# Side-chain replacements in a nanobody against an SRPBCC domain protein

The target, an SRPBCC domain-containing protein from unclassified Halobacteriales: MVALRLVGTPRRPRVTYISRRRRSAVTWHLRAETTVGASPSVVWSVLVDVESYPEWNPVLRVRGDLAEGERLWALLIDRDLPPTPFRPAVTRVDPGRELRWRTTFPLGTVTAEHSFRMEPAPEGTRFVQSEWFEGSLVDPVLRRLSGSVRRVFDRMNEAMAVRAPHLADADDTEG

The starting binder, a 113-residue nanobody (VHH): EVQLVESGGGVVQPGGSLRLSCVASRITVSKNNMAWYRQTPGNQRDWLATINILGRTNYADSVKGRFTVSRDNAKNTVYLQMNSLRPEDTALYYCRDLNYGYWGQGTLVTVSS

Predicted structure:
């Protein structure tokens, strides 16, 4: 039995789908986006300054080297989810455009690939978080947690939309 | 192409001080997150300090209170002031642009009695 389900976000467009094809391991895609009033290069600067996350990012802490092939220490800190340590491996670093990482949970039960994308927009940057999930336990886990996971993306996106324009204002006044 | 050139390394006695410099070309230090790392033989490079585009600084616990990162935007230069140096601070010290991942060549600091 294949179920087709559309799951939206409370504040921003989010597309979640369950694959109808038995050969595909991808069962969920969670997406959230916002417009940030700063250039892609400023948004990138905020994103990769992981040591400053405690100043602005309510949901995520990251330590390590953001270089392709490196593993990071990360902690998800959210009031709707248990504190969750994880060890993502960086899969792509494309400055000003995309940061990707992948986490495989124990026994291969869930694999999640996360993407942060920055696309130029008339008012600054369209900042997009996406995550693709694969694995034997993805469907039962995300049936219960997808709403909370979407809120985590939204909270980080909202925090980026506040943080990055302040840095852009500082850049504009420096000569 | 982007270049980061470190200088100021040398030999110093324990308890001494050194100031490292990192002169950047083809990037603007005030518009990029800039960091210092160090490496001992056989080990990975360790993060020490970052100065972000707002000028805010963060430090690794091992150097907090002893090292200070700063910059001079007019000279397009980042500094690392190292005080109360210890033998375990002996390492190659690298400047890095975190936004694009560029590294300098490194400058050697030796703390020995």
């Amino acid at each position: 039995m294949v179920a087709l389900r559309l799951v939206g976000t409370p504040r921003r467009p989010r597309v979640t789908y369950i694959s109808r094809r038995r050969r595909s391991a991808v069962t969920w895609h969670l997406r959230a986006e916002t417009t940030v009033g700063a250039s892609p290069s400023v948004v990138w600067s905020v994103l990769v300054d992981v040591e400053s996350y405690p100043e602005w990012n309510p949901v995520l802490r990251v330590r390590g080297d953001l270089a392709e092939g490196e593993r990071l220490w990360a902690l998800l800190i959210d009031r709707d989810l248990p504190p969750t340590p994880f060890r993502p491996a960086v899969t792509r670093v494309d400055p000003g455009r995309e940061l990707r990482w992948r986490t495989t949970f124990p026994l291969g039960t869930v694999t999640a690939e996360h993407s942060f994308r920055m696309e130029p927009a008339p008012e600054g940057t369209r900042f997009v978080q996406s995550e693709w999930f694969e694995g034997s336990l993805v469907d039962p886990v995300l049936r219960r947690l997808s709403g909370s996971v979407r809120r985590v993306f939204d909270r980080m996106n909202e925090a980026m939309a506040v943080r990055a324009p302040h840095l852009a204002d500082a850049d504009d006044t420096e000569g | 192409e982007v270049q980061l050139v470190e200088s100021g390394g040398g030999v110093v006695q324990p308890g001494g001080s050194l100031r490292l410099s990192c002169v950047a070309s083809r990037i603007t230090v005030s518009k990029n997150n800039m960091a210092w790392y160090r490496q001992t033989p056989g080990n990975q490079r360790d993060w020490l300090a970052t100065i972000n585009i707002l000028g805010r600084t963060n430090y690794a616990d091992s150097v907090k209170g002893r090292f200070t990162v700063s910059r001079d935007n007019a000279k397009n230069t980042v500094y690392l002031q190292m005080n109360s140096l210890r033998p375990e601070d002996t390492a190659l010290y690298y400047c890095r642009d975190l936004n694009y991942g560029y590294w300098g060549q490194g400058t050697l600091v030796t703390v020995s009695s």

The site on the target comprised helical residues Trp44, Ser45, Val46, Val48, Glu51, Ser52, Glu55, Arg163 and Leu167, with loop residues Asp49, Asp65, Ala67 and Pro95. Numbering is sequential along each chain and follows no antibody scheme.

None of these binders was made or assayed; all structures and outcomes were computed. Each round applied a replacement to the working design, the best one up to that point.

## 1. R56V

R56V was assessed for its effect on binding, and the prediction was unfavorable. Arg56, in the binder's CDR2, had rested against target Glu55 and formed a salt bridge with it. With valine, no reliable binding mode emerged. A short, nonpolar side chain probably offered the acid nothing in return, and the replacement was dropped.

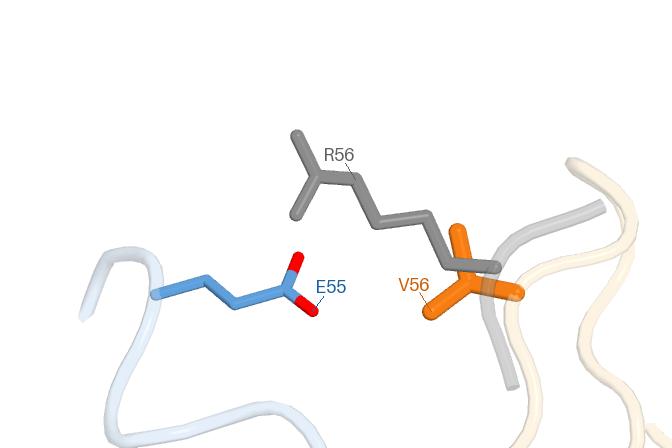
R56V beside target Glu55, with the old side chain in gray, the new one in orange and target residues in blue. Each close-up shows one of several predicted models, with close polar atoms joined by dashes; the text goes by what most predictions agree on, which may be fewer bonds.

## 2. S30N

With S30N in place, predicted binding stayed about level. Ser30 in CDR1 had only grazed target Asp171 and Glu174, whereas the longer asparagine hydrogen-bonded to Glu174. A bond at the rim may gain little over one to water. The working design kept serine.

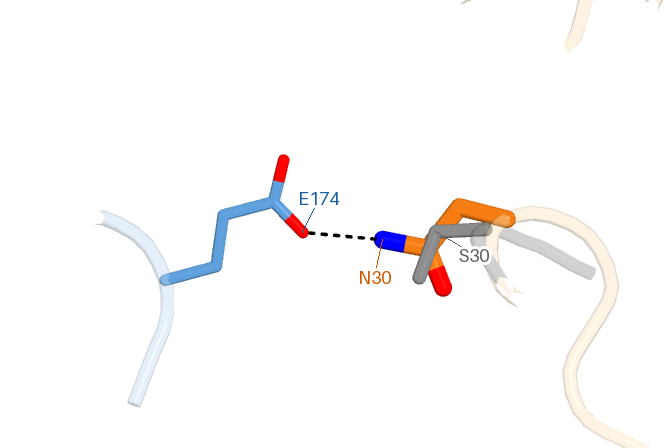
S30N and target Glu174.

## 3. N52D

Once N52D was made, the modelled interaction was severely undermined. Asn52 in CDR2 had hydrogen-bonded to target Asp49, and the variant could not be placed with confidence. Aspartate has nearly the same shape but lacks the amide donor, and its charge would be expected to repel Asp49. Asparagine stayed.

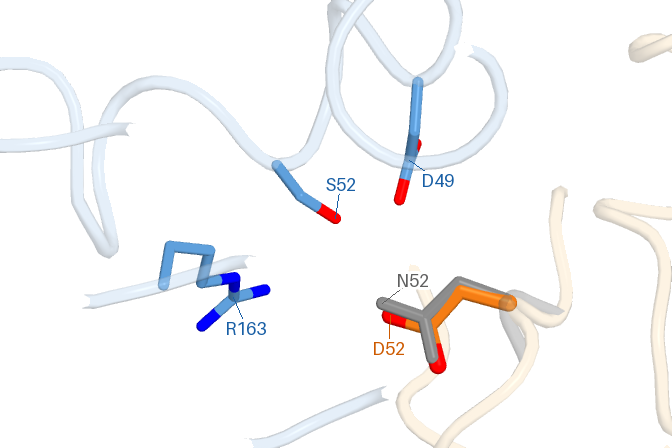
N52D overlaid on the earlier design's pose, with target Asp49, Ser52 and Arg163.

## 4. L54F

The complex bearing L54F was predicted to be tighter than that of the working design. Leu54 in CDR2 had leaned on target Leu167; phenylalanine kept that contact and also reached target Val46. The broader ring probably covered more of this hydrophobic patch. L54F entered the working design.

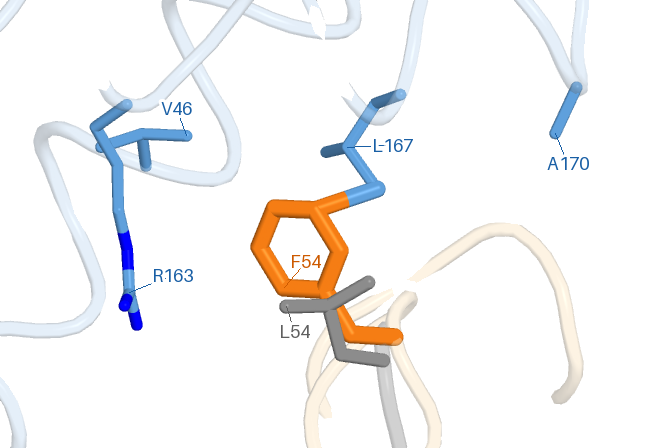
L54F among target Val46, Arg163, Leu167 and Ala170.

## 5. N99Q

For N99Q, computed binding deteriorated sharply. Asn99 in CDR3 had nestled against target Trp44 and Ser45, hydrogen-bonding to both, with the Trp44 bond involving backbone. Glutamine left the binding mode uncertain. It carries the same amide, so its extra methylene probably spoiled a close fit. It was not kept.

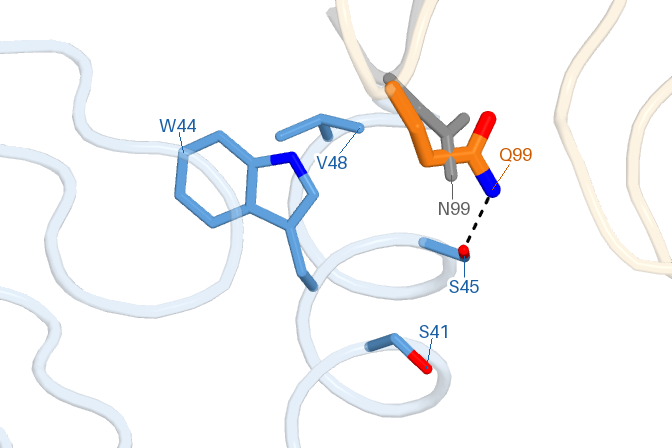
N99Q with target Ser41, Trp44, Ser45 and Val48.

## 6. R96Q

R96Q left the nanobody a much weaker predicted binder. Arg96 in CDR3 had formed a salt bridge with Asp65 in a target loop, and the variant had no dependable fit. Glutamine is polar but shorter and neutral, which suggested that the site needed arginine's charge, reach or both. Arginine was retained.

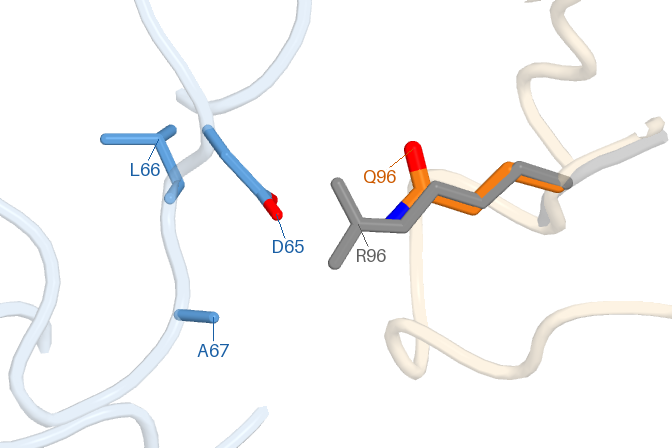
R96Q superimposed on the earlier design's pose, near target Asp65, Leu66 and Ala67.

## 7. N33S

The computed verdict on N33S was strongly unfavorable. Asn33 in CDR1 had hydrogen-bonded to the backbone of target Ser45. With serine, the complex could not be modelled convincingly. A hydroxyl can also hydrogen-bond, but on this shorter side chain it may have fallen short of the backbone. The replacement was discarded.

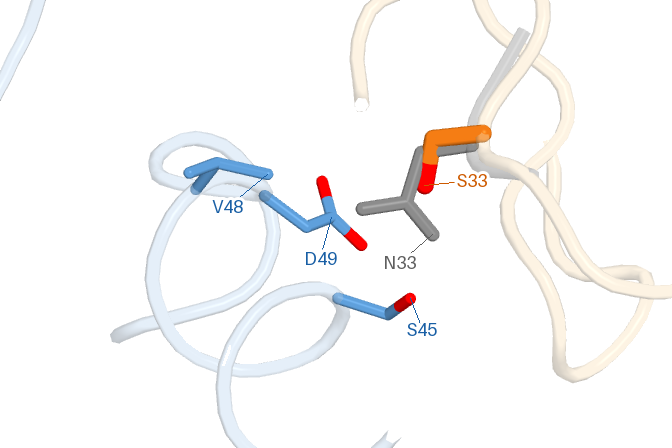
N33S beside target Ser45, Val48 and Asp49.

## 8. R56N

With R56N in place, predicted binding rose. In the working design, binder Arg56 bridged to target Glu55 but also lay close to the like charge of target Arg163. Asparagine made only light contact with either.

Relief of repulsion may have outweighed the lost salt bridge. Valine had also removed the charge in round 1, before L54F, yet fared worse, so a polar side chain probably mattered too. R56N was carried forward alongside L54F.

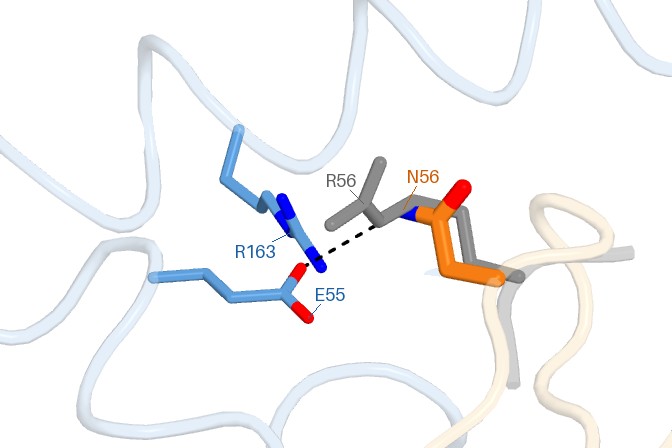
R56N with target Glu55 and Arg163.

## 9. I53F

Once I53F was made, the computed interaction was greatly weakened. Ile53 in CDR2 sat against target Ser45 in the working design, and phenylalanine gave no trustworthy arrangement. Although a ring had suited neighboring binder position 54, here it was probably too bulky for the space beside the helix. Isoleucine stayed.

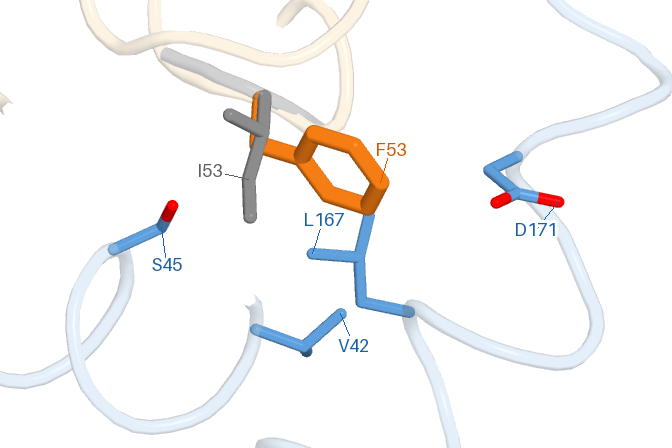
I53F laid onto the earlier design's pose, with target Val42, Ser45, Leu167 and Asp171.

## 10. N58T

The complex carrying N58T was predicted to be looser. Asn58 in CDR2 had hydrogen-bonded to target Ser52, whereas threonine merely brushed target Ser52 and Glu55. Its hydroxyl sits closer to the main chain than asparagine's amide does and probably could not span the gap. The working design was unchanged.

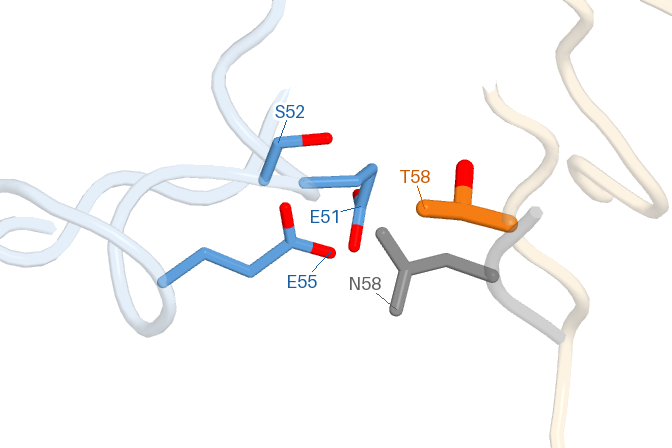
N58T facing target Glu51, Ser52 and Glu55.

## 11. F54Y

For F54Y, predicted binding fell far below that of the working design. Binder Phe54 had covered target Val46 and Leu167, but with tyrosine no credible binding mode was found. The added hydroxyl may have been crowded, or buried without a partner, in a patch that accepted nonpolar leucine and phenylalanine. Phe54 was kept.

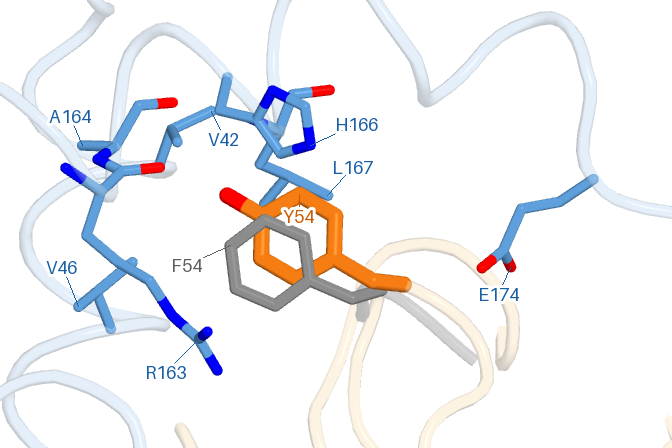
F54Y overlaid on the earlier design's pose, among target residues including Val46, Arg163 and Leu167.

## 12. R96Y

R96Y made for a far weaker binder in the prediction. It removed the salt bridge from binder Arg96 to target Asp65, and the nanobody's placement became uncertain. Neither tyrosine's large ring nor glutamine's amide had substituted for arginine, pointing to the positive charge as the likely requirement. The replacement was dropped.

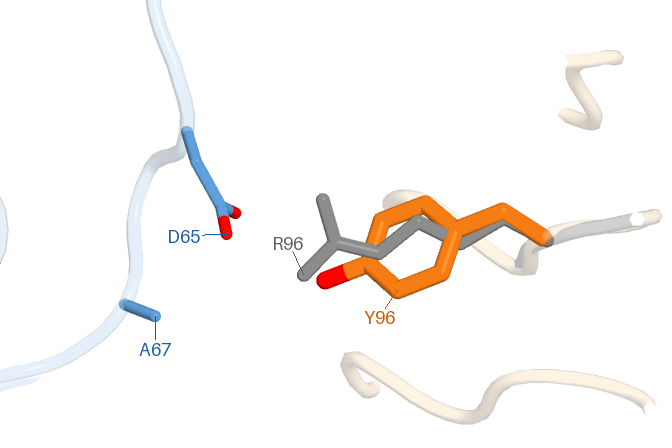
R96Y superimposed on the earlier design's pose, beside target Asp65 and Ala67.

## 13. N58Y

N58Y was evaluated next, and the predicted effect was highly unfavorable. Binder Asn58 had supplied a hydrogen bond to target Ser52; the tyrosine variant had no well-defined fit. Threonine had seemed too short and tyrosine was probably too large, so the position appeared to need a polar group at asparagine's reach. Asn58 remained.

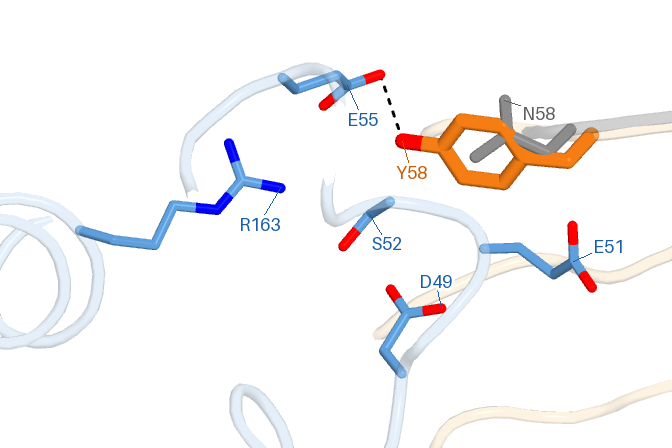
N58Y with target Asp49, Glu51, Ser52, Glu55 and Arg163.

## 14. N33L

With N33L in place, computed binding fell steeply. Leucine is close to asparagine in size, but its side chain cannot make the hydrogen bond from binder Asn33 to the backbone of target Ser45, and no reliable complex resulted. Together with the serine result, this suggested that both polarity and length mattered. Leucine was not adopted.

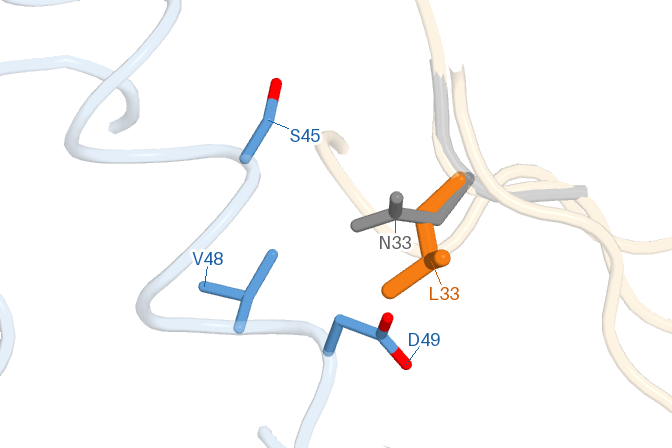
N33L laid onto the earlier design's pose, near target Ser45, Val48 and Asp49.

## 15. L98K

Once L98K was made, the predicted interaction was strengthened. Leu98 in CDR3 had only skimmed target Val48, whereas lysine formed a salt bridge with target Glu51. The gain probably came from trading an underused hydrophobic side chain for a flexible, positive one that suited this acidic stretch. L98K joined L54F and R56N in the working design.

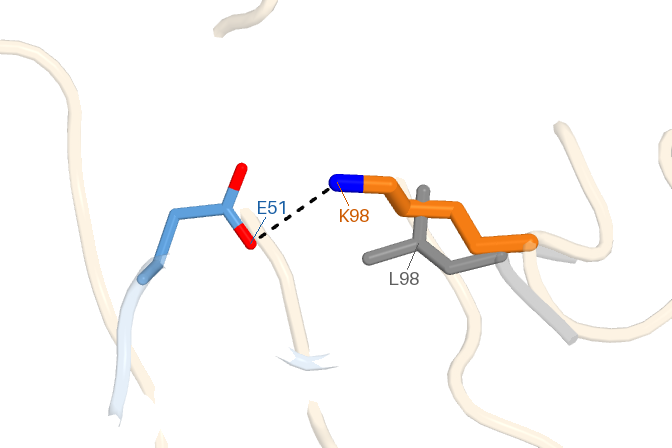
L98K and target Glu51.

## 16. T50I

The complex bearing T50I was predicted to be much looser. At this CDR2 position, threonine and isoleucine both made only marginal contact with target Asp49 and Glu51, so the contacts did not explain the loss. Threonine was retained.

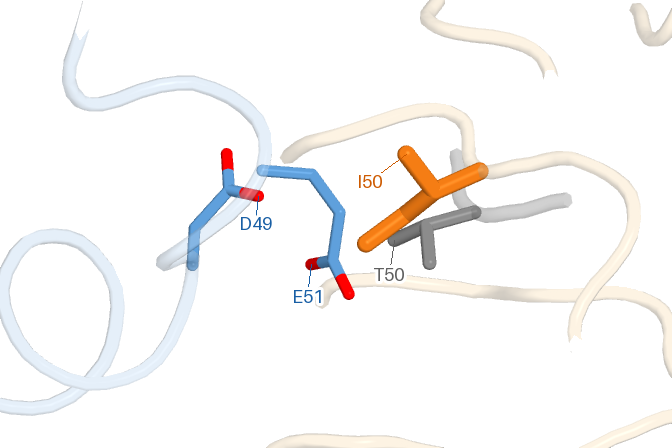
T50I beside target Asp49 and Glu51.

## The resulting design

The best design overall combined L54F, R56N and L98K: EVQLVESGGGVVQPGGSLRLSCVASRITVSKNNMAWYRQTPGNQRDWLATINIFGNTNYADSVKGRFTVSRDNAKNTVYLQMNSLRPEDTALYYCRDKNYGYWGQGTLVTVSS

It was predicted to bind far better than the starting nanobody, and its interface was modelled with confidence. In this model, binder Asn56 hydrogen-bonded to target Glu55, a closer engagement than in round 8.

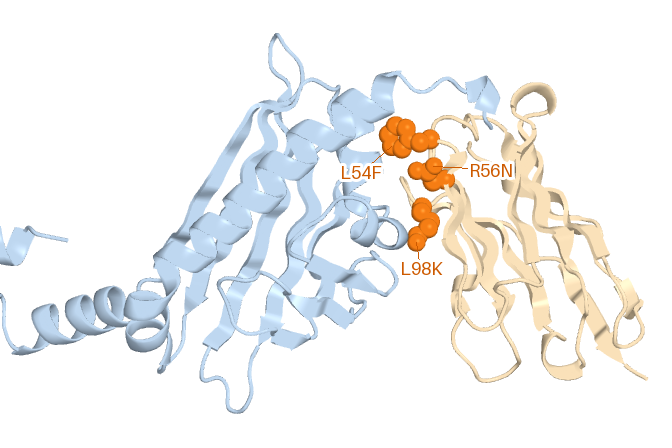
The whole final complex, with the target in pale blue, the binder in pale orange and side chains that differ from the start as orange spheres.

## What this target wants from a binder

The predictions favored asparagines fitted closely to the target's helical surface: binder Asn33 at the Ser45 backbone, Asn52 at Asp49, Asn58 at Ser52, and Asn99 at Trp44 and Ser45. Every substitute tried at these positions lowered predicted binding, even chemically similar ones.

Positive charge was favored where binder Arg96 met target Asp65 and binder Lys98 met target Glu51. At binder position 56, near both Glu55 and Arg163 of the target, a neutral polar side chain did best.

The preferred hydrophobic contacts were binder Phe54 over target Val46 and Leu167, and the smaller Ile53 against target Ser45. Binder Trp47, in the framework, and Tyr100, in CDR3, rested on target Glu51 and Pro95 respectively, but were never varied.

The predictions argued against an acid facing target Asp49 and against neutral replacements for binder Arg96. Elsewhere on the binder, they disfavored aromatic rings at 53 and 58, a ring hydroxyl at 54, and nonpolar side chains at 33, 50 and 56.